The starting design was a 68-residue helical minibinder, modelled against a HAD-IB family hydrolase from Ignatzschineria. Nothing here was measured: every structure and every outcome is a prediction.

Target sequence: MTAIFDLDLTLINGDSSTRWCHWIADQGFVEDLPAFYKREAELMDHYRQKKLKVEDYIKLSLSPVVHLPITEIDRLLTRYIEEQITPIIIPQMLECVRQHQQYREVIIISSSPQFLVRAIAKQCFNIDTSFGVAVAENNGFYTTDVIGTSPYQGGKLTLFQEHRQSDAEFFEDCYFYTDSINDIALLEAVEFPYIIQPDAELEAIAKARQWPIIEIEKA

Starting design: MLSPSETFREIHKQRLDFFRFAEGIDSKSIIRFLYRIFISELRRRFGGVPDDIRSLLDKEFESFLKQR

A model of the two together, with the target as the first chain:
Amino acid sequence: MTAIFDLDLTLINGDSSTRWCHWIADQGFVEDLPAFYKREAELMDHYRQKKLKVEDYIKLSLSPVVHLPITEIDRLLTRYIEEQITPIIIPQMLECVRQHQQYREVIIISSSPQFLVRAIAKQCFNIDTSFGVAVAENNGFYTTDVIGTSPYQGGKLTLFQEHRQSDAEFFEDCYFYTDSINDIALLEAVEFPYIIQPDAELEAIAKARQWPIIEIEKA
Amino acid sequence: MLSPSETFREIHKQRLDFFRFAEGIDSKSIIRFLYRIFISELRRRFGGVPDDIRSLLDKEFESFLKQR
Repeated sequence: MTAIFDLDLTLINGDSSTRWCHWIADQGFVEDLPAFYKREAELMDHYRQKKLKVEDYIKLSLSPVVHLPITEIDRLLTRYIEEQITPIIIPQMLECVRQHQQYREVIIISSSPQFLVRAIAKQCFNIDTSFGVAVAENNGFYTTDVIGTSPYQGGKLTLFQEHRQSDAEFFEDCYFYTDSINDIALLEAVEFPYIIQPDAELEAIAKARQWPIIEIEKA
Repeated sequence: MLSPSETFREIHKQRLDFFRFAEGIDSKSIIRFLYRIFISELRRRFGGVPDDIRSLLDKEFESFLKQR
């Protein structure tokens, strides 16, 4: 009895990780801007090719601010979300989240860094339980050491099984909303899969499997 | 496994919940989006929606939108 949402291109109309990296660069946390932008683009291309090492993206997204206490990073996140994420919230999906919250647990599972996912989930959607690529913390600071199961490819299903304290391969009365073929394992594991803004590969599979594709209409 | 009358009662309950939630929404576009999800859920939960029930749901839905 859980409604599960992806974040990027499902709840928001953009990529939270790329927007974060660009925003901290614009705030003056990055010395070599051309090299930083080039590196971020390279890693996102690796992600699209299913060959990203999540540690590399974590180092990019956190290293410019990792010397700050988590409490200071949280203040940066509040401003970042107001400026860059709030304007791209998908209104239909916000109401979909609110509707589910009346009846069941709502969680976000995203391949984005956990510190971004958690802040967006709380600030934009009033969601207390969320999962991203987590890092170890030390004395009120982040490290760049990735911990736990990463919600990448099949890792989203593993994280949900851990959350439910169950090794079940199918969950009745559970919902999953996503845009990405990378999430096929979790899509197959829920009674109510919903496809939002799919790429061509996911669209073809969703049609073949009769998974509902729900269009986002422009206002 | 629900009987036909139990299935109808459950669909009726979910219909009431949908329209109650939708009353708080001003945007017809958002209401249409949520209605498509609601119909998809009924199809998966009950193995389809009988044509007479679906027609009644659609008629009520369009009437609801006209009043907004």

The binder's second helix supplied most of the interface. Its Ile30, Phe33 and Leu34 lay against a target helix around Gln92 to Cys96, while Phe33, Ile37 and Ser40 covered a neighbouring patch including target Tyr194, Pro212 and Ile214. Binder Arg36, Glu41, Arg44 and Arg45 added polar links. Asp17 and Phe21 of the binder's first helix, with Ile25 in the following loop, met the target between Glu95 and Tyr103.

The first variant, Phe33→His + Arg45→Asn, was a far poorer predicted binder than the start. Phe33 had nestled among target Gln92, Met93 and Ile214 to Ile216, and Arg45 had formed a salt bridge to target Asp173. The variant could not be placed reliably. Histidine is more polar than phenylalanine and asparagine is short and neutral, so either substitution could have been responsible.

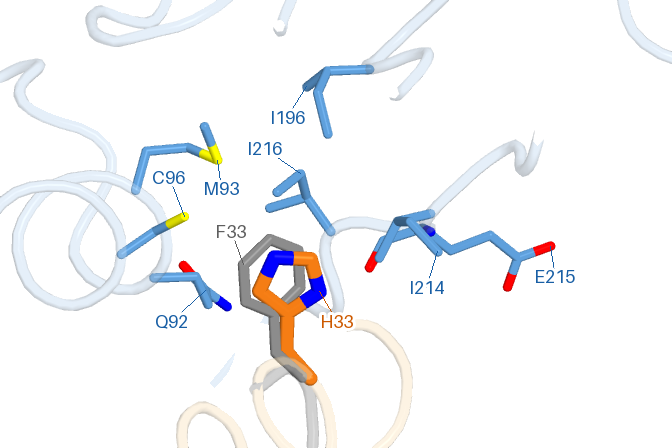
Phe33→His overlaid on the earlier pose near target Met93, Ile214 and Ile216, with the old side chain gray, the new one orange and target residues blue. Only one of the repeated predictions is pictured each time, with dashes for its possible hydrogen bonds; the text follows the consensus of the predictions, so the two can differ.

Ile37→Val + Arg45→Lys scored below the start. Valine still touched target Tyr194 and Ile214, though the backbone hydrogen bond to Tyr194 was absent. Lysine stayed against target Phe192 but lost arginine's links to Asp173 and Tyr175, and sat near the similarly charged target Arg104. Binder Glu41 also slipped off Phe192. Positive charge alone apparently did not replace arginine's broad, hydrogen-bonding tip.

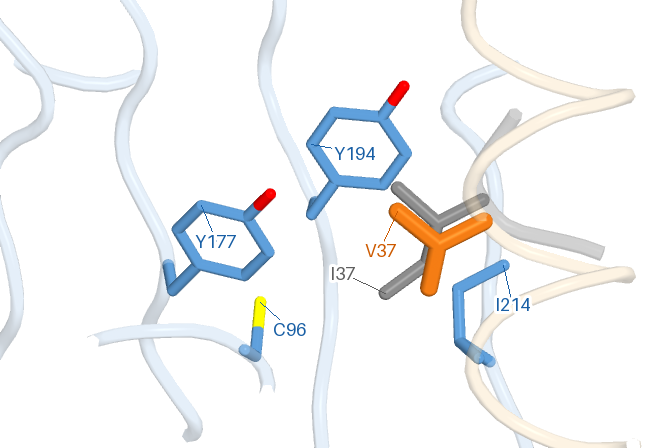
Ile37→Val beside target Cys96, Tyr177, Tyr194 and Ile214.

Ser40→Asp + Arg45→Glu was predicted to diminish binding greatly. Asp40 kept serine's contacts with target Tyr194 and Pro212 and added a hydrogen bond to the tyrosine. Glu45 made no lasting contact, however, and binder Glu41 lost target Phe192. An acid replacing the partner of target Asp173 was plausibly repelled, and the new hydrogen bond did not rescue the pair.

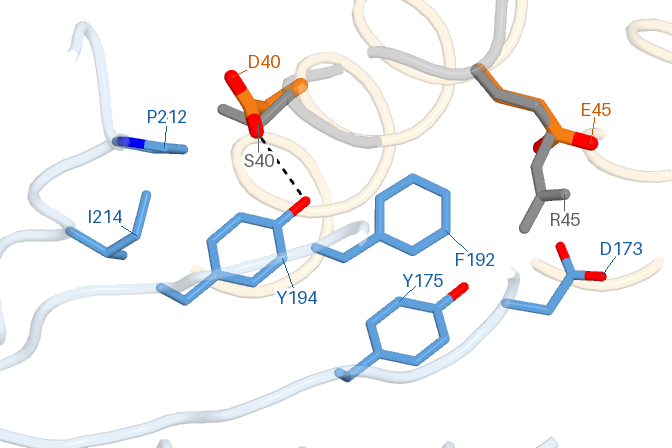
Ser40→Asp and Arg45→Glu with target Asp173, Tyr175, Phe192, Tyr194 and Pro212.

With Phe21→Leu + Ser40→Ile, the design came out far behind in the prediction. Leu21 retained target Gln99 and Gln102 but traded Arg98 for Tyr103, while Ile40 touched the same residues as serine. Binder Leu34 picked up target Gln99, and binder Arg45 came close to the positive target Arg104. Losing the flat ring or adding bulk at position 40 may have shifted how the binder sat.

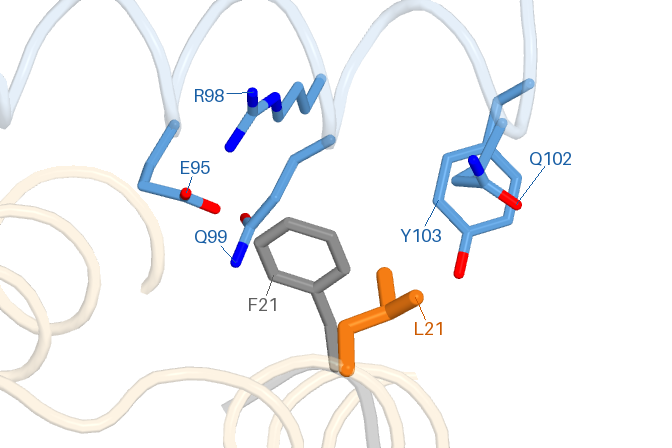
Phe21→Leu against target Arg98, Gln99, Gln102 and Tyr103.

Phe21→Asp + Leu34→His scored far below the start, and no dependable arrangement of the complex emerged. Both original residues had rested on the target helix, Leu34 at its Glu95 and Cys96. Although that surface is largely polar, its long side chains offer carbon stems for packing, which probably suited the hydrophobic originals better.

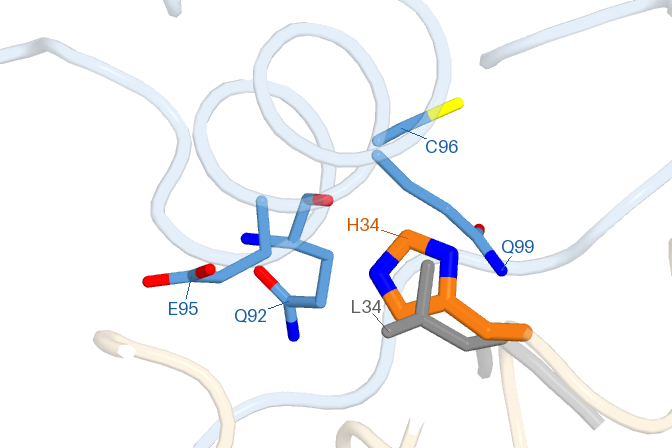
Leu34→His superimposed on the earlier pose, near target Gln92, Glu95, Cys96 and Gln99.

The variant Phe21→Met + Ile25→Met was a much poorer predicted binder. Phe21 had lain across target Arg98, Gln99 and Gln102, and the loop residue Ile25 against target Glu95; with the methionines, the binder's position became uncertain. Since both sites stayed hydrophobic, the shape and rigidity of a ring or branched side chain may have mattered.

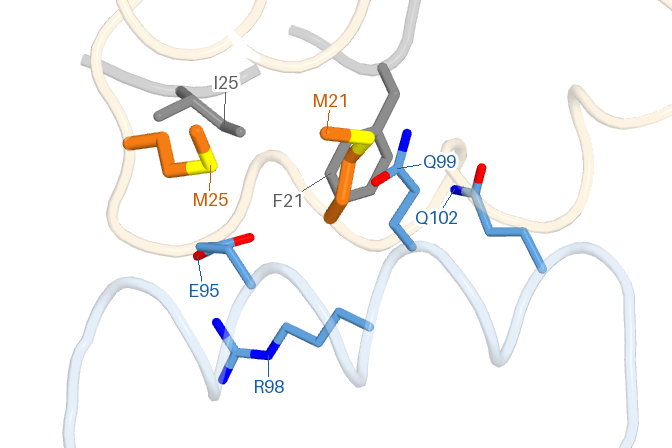
Phe21→Met and Ile25→Met laid onto the earlier pose, with target Glu95, Arg98, Gln99 and Gln102.

Arg36→Met + Glu41→Gln came out far behind the start in the prediction. Arg36 had paired with target Glu217 and hydrogen-bonded to the backbone of Glu215, whereas methionine found no stable partner. Gln41 preserved glutamate's contacts with target Tyr175, Phe192 and Tyr194, but binder Arg45 lost its hydrogen bond to Tyr175. Beyond the missing arginine links, removing the charge at position 41 may have loosened Arg45, one turn away.

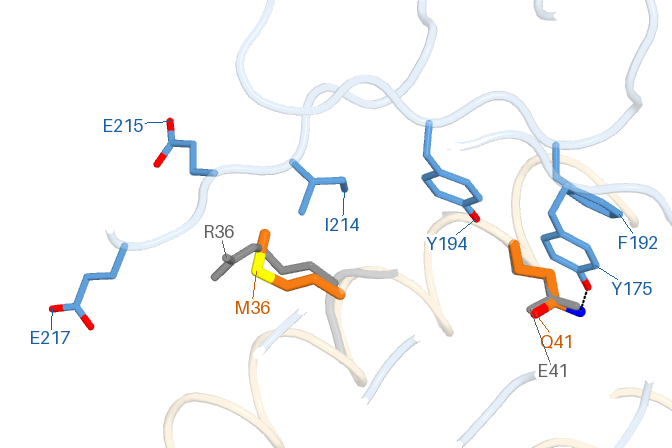
Glu41→Gln and Arg36→Met with target Tyr175, Phe192, Tyr194, Glu215 and Glu217.

Ser29→Asn + Arg45→Asp was predicted to diminish binding sharply, and gave no trustworthy placement. Ser29, early in the second helix, had only grazed target Gln92 and Glu217. The likelier cause was Asp45, which put a short, negative side chain where arginine had reached target Asp173.

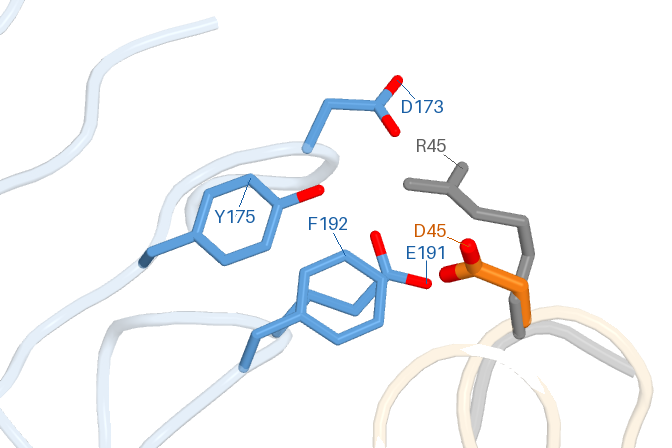
Arg45→Asp overlaid on the earlier pose beside target Asp173, Tyr175, Glu191 and Phe192.

Ser40→Ala + Phe61→Leu scored above the start and became the current lead, carrying both substitutions forward. Like serine, Ala40 sat against target Tyr194 and Pro212, and binder Arg36 now also touched target Ile214. Position 61, in the third helix, had no persistent target contact before or after. Alanine favors helices and plausibly suited the two rings better than a hydroxyl did, but its effect was not separated from that of Leu61.

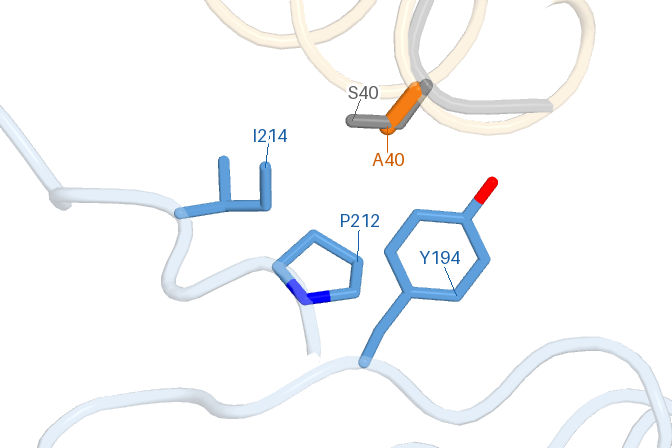
Ser40→Ala next to target Tyr194, Pro212 and Ile214.

Ile37→Glu + Arg45→Glu was a far poorer predicted binder than the current lead, with no well-defined position on the target. Ile37 had leaned on target Tyr194 and Ile214, where burying a carboxylate would probably be costly. Glu45 also reversed the charge facing target Asp173.

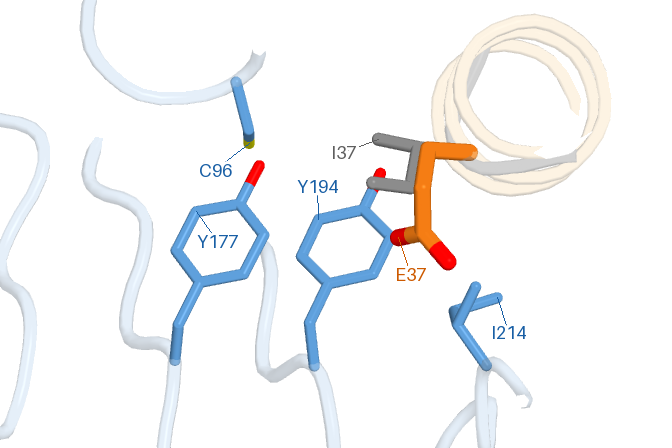
Ile37→Glu superimposed on the earlier pose among target Cys96, Tyr177, Tyr194 and Ile214.

For Ile25→His + Arg45→Trp, predicted binding was greatly diminished, and the model was too uncertain to assign new contacts. Tryptophan might in principle cover target Phe192 as arginine had, but it cannot form the salt bridge to Asp173. Histidine meanwhile replaced the loop's branched hydrophobic contact with target Glu95.

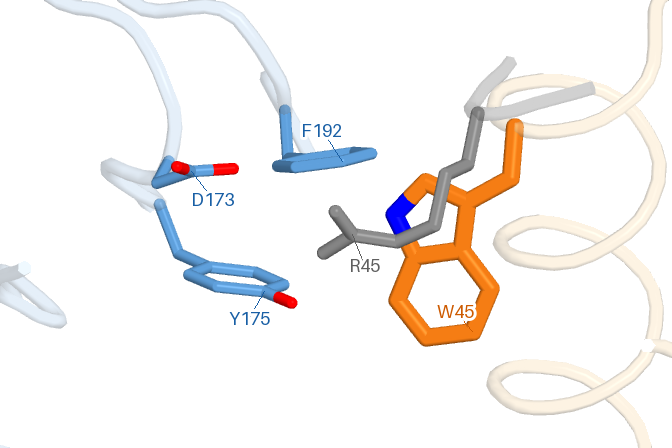
Arg45→Trp with target Asp173, Tyr175 and Phe192.

Glu23→Ser + Leu56→Arg scored about level with the current lead and was not carried forward. Neither position, in the first and third helices respectively, engaged the target steadily in either form. That probably explained why such different chemistry was tolerated.

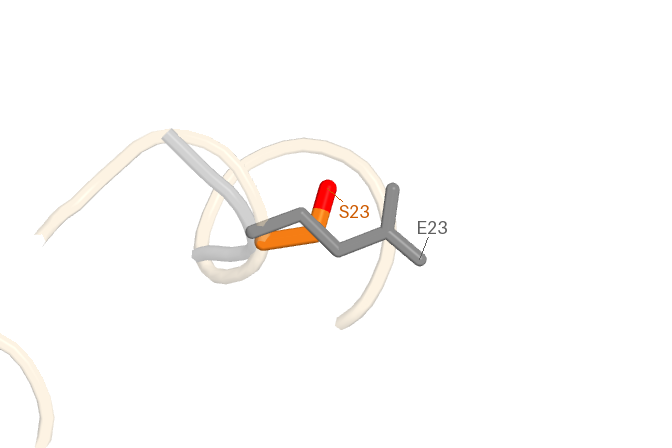
Glu23→Ser, with no target residue near enough to be drawn.

Asp17→His + Arg45→Gln came out far behind in the prediction. His17 rested on target Tyr103 as aspartate had. Gln45 kept target Phe192 but lost Asp173 and Tyr175, suggesting that packing alone was insufficient there. The rest of the helix also adjusted: Arg44 gained target Pro212, Arg36 left target Ile214, and Ile37 lost its backbone hydrogen bond to target Tyr194.

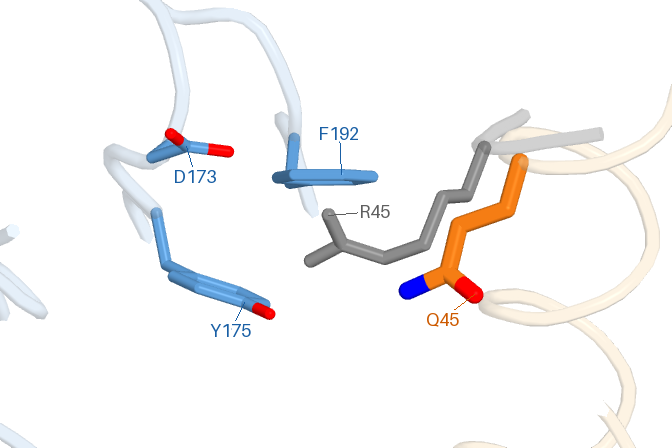
Arg45→Gln near target Asp173, Tyr175 and Phe192.

Arg36→Gln + Arg45→Lys was a poorer predicted binder than the current lead. Gln36 held on to target Ile214 and the Glu215 backbone without the Glu217 salt bridge, and Lys45 had no lasting partner. Binder Phe33 gained target Cys96 and Ile196, while the first helix lost contacts with target Arg98, Gln102 and Tyr103. The retained hydrogen bond and positive charge at position 45 may have limited the damage.

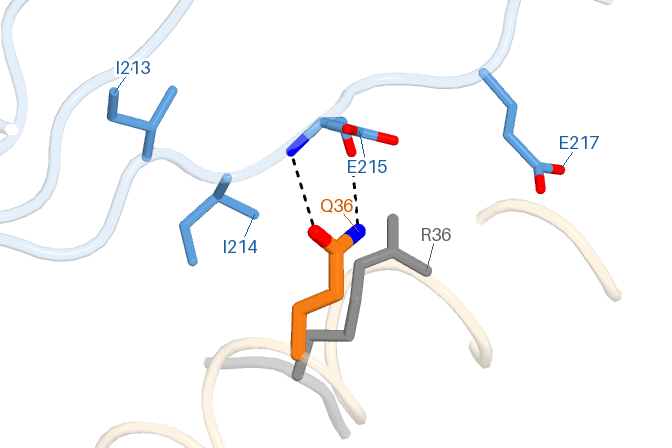
Arg36→Gln alongside target Ile213, Ile214, Glu215 and Glu217.

Phe18→Tyr + Phe33→Leu scored far below the current lead, and the binder had no reliable placement. Phe18, in the first helix, had only brushed target Gln99, whereas Phe33 had spanned target Met93, Ile214 and Ile216. Leucine may have been too small to fill that space, although an effect of the new hydroxyl at position 18 could not be excluded.

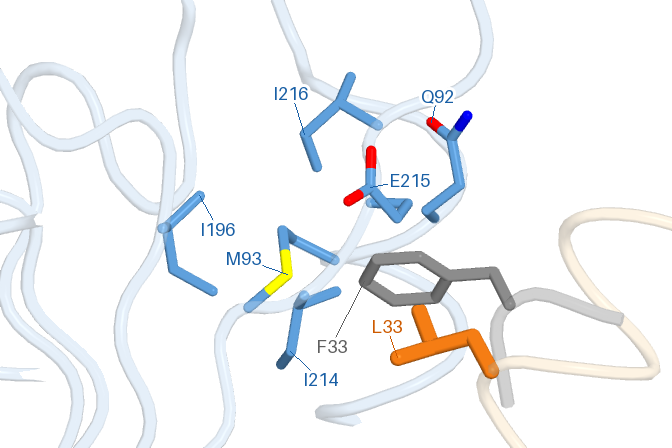
Phe33→Leu among target Gln92, Met93, Ile196, Ile214 and Ile216.

Ile30→Asn + Glu41→Ile was predicted to diminish binding severely, leaving the complex poorly defined. Ile30 had covered target Pro91, Gln92 and Glu95, and Glu41 had hydrogen-bonded to target Tyr175. The pair put a polar group at a packing site and a hydrocarbon at a hydrogen-bonding site, and either mismatch could have contributed.

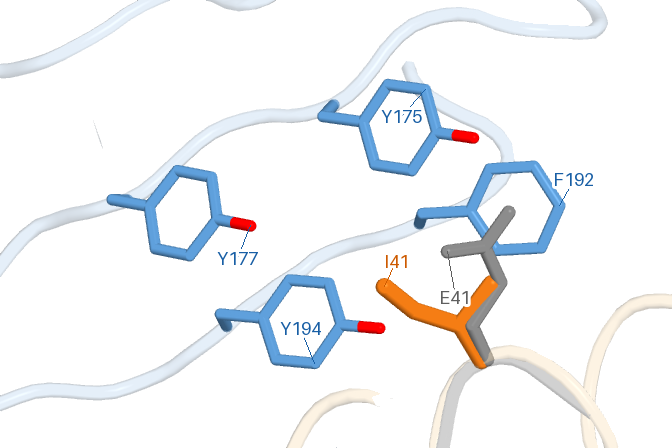
Glu41→Ile laid onto the earlier pose, with target Tyr175, Tyr177, Phe192 and Tyr194.

Phe8→Glu + Ile37→Val came out ahead in the prediction and became the current lead. Val37 kept the packing against target Tyr194 and Ile214 and the backbone hydrogen bond to Tyr194, while binder Arg36 lost Ile214. Position 8, in the first helix, made no sustained target contact either way. The contacts did not explain the gain. Valine had earlier scored below the start when paired with Arg45→Lys, which cast suspicion on that lysine, though the backgrounds differed.

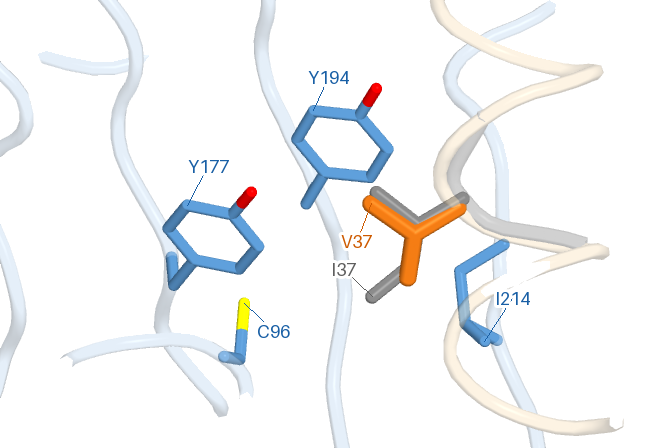
Ile37→Val with target Cys96, Tyr177, Tyr194 and Ile214.

That variant was the best overall and a far better predicted binder than the start. It carried Phe8→Glu + Ile37→Val + Ser40→Ala + Phe61→Leu, and its confidently modelled interface had the same pattern of contacts as the original.

Final design: MLSPSETEREIHKQRLDFFRFAEGIDSKSIIRFLYRVFIAELRRRFGGVPDDIRSLLDKELESFLKQR

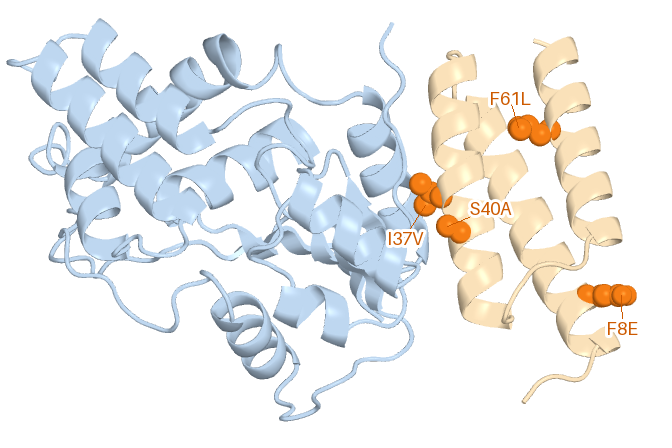
The final complex, with the target pale blue, the binder pale orange and side chains that differ from the start as orange spheres.

Taken together, the predictions favored a binder helix with well-fitted hydrophobic residues and charged anchors. The preferred packing residues were phenylalanine at 33 against target Met93, Ile214 and Ile216, aliphatic side chains at 30 and 34, valine or isoleucine at 37, and a small residue such as alanine at 40 against target Tyr194 and Pro212. Binder Phe21 and Ile25 extended that packing along the target helix. The favored anchors were Arg36 for target Glu215 and Glu217, Glu41 for target Tyr175, and Arg45 for target Asp173, Tyr175 and Phe192. Binder Arg44 hydrogen-bonded to the target's Glu191 backbone but was never varied.

Every variant that replaced Arg45 fell behind, even with lysine. The predictions also disfavored variants with polar residues at the packing sites, non-aromatic replacements for Phe21 or Phe33, larger residues at 40, or neutral ones at 36 and 41. Positions away from the interface, such as 8, 23, 56 and 61, left more room for change. Because substitutions always came in pairs, each of these single-position preferences remained an inference.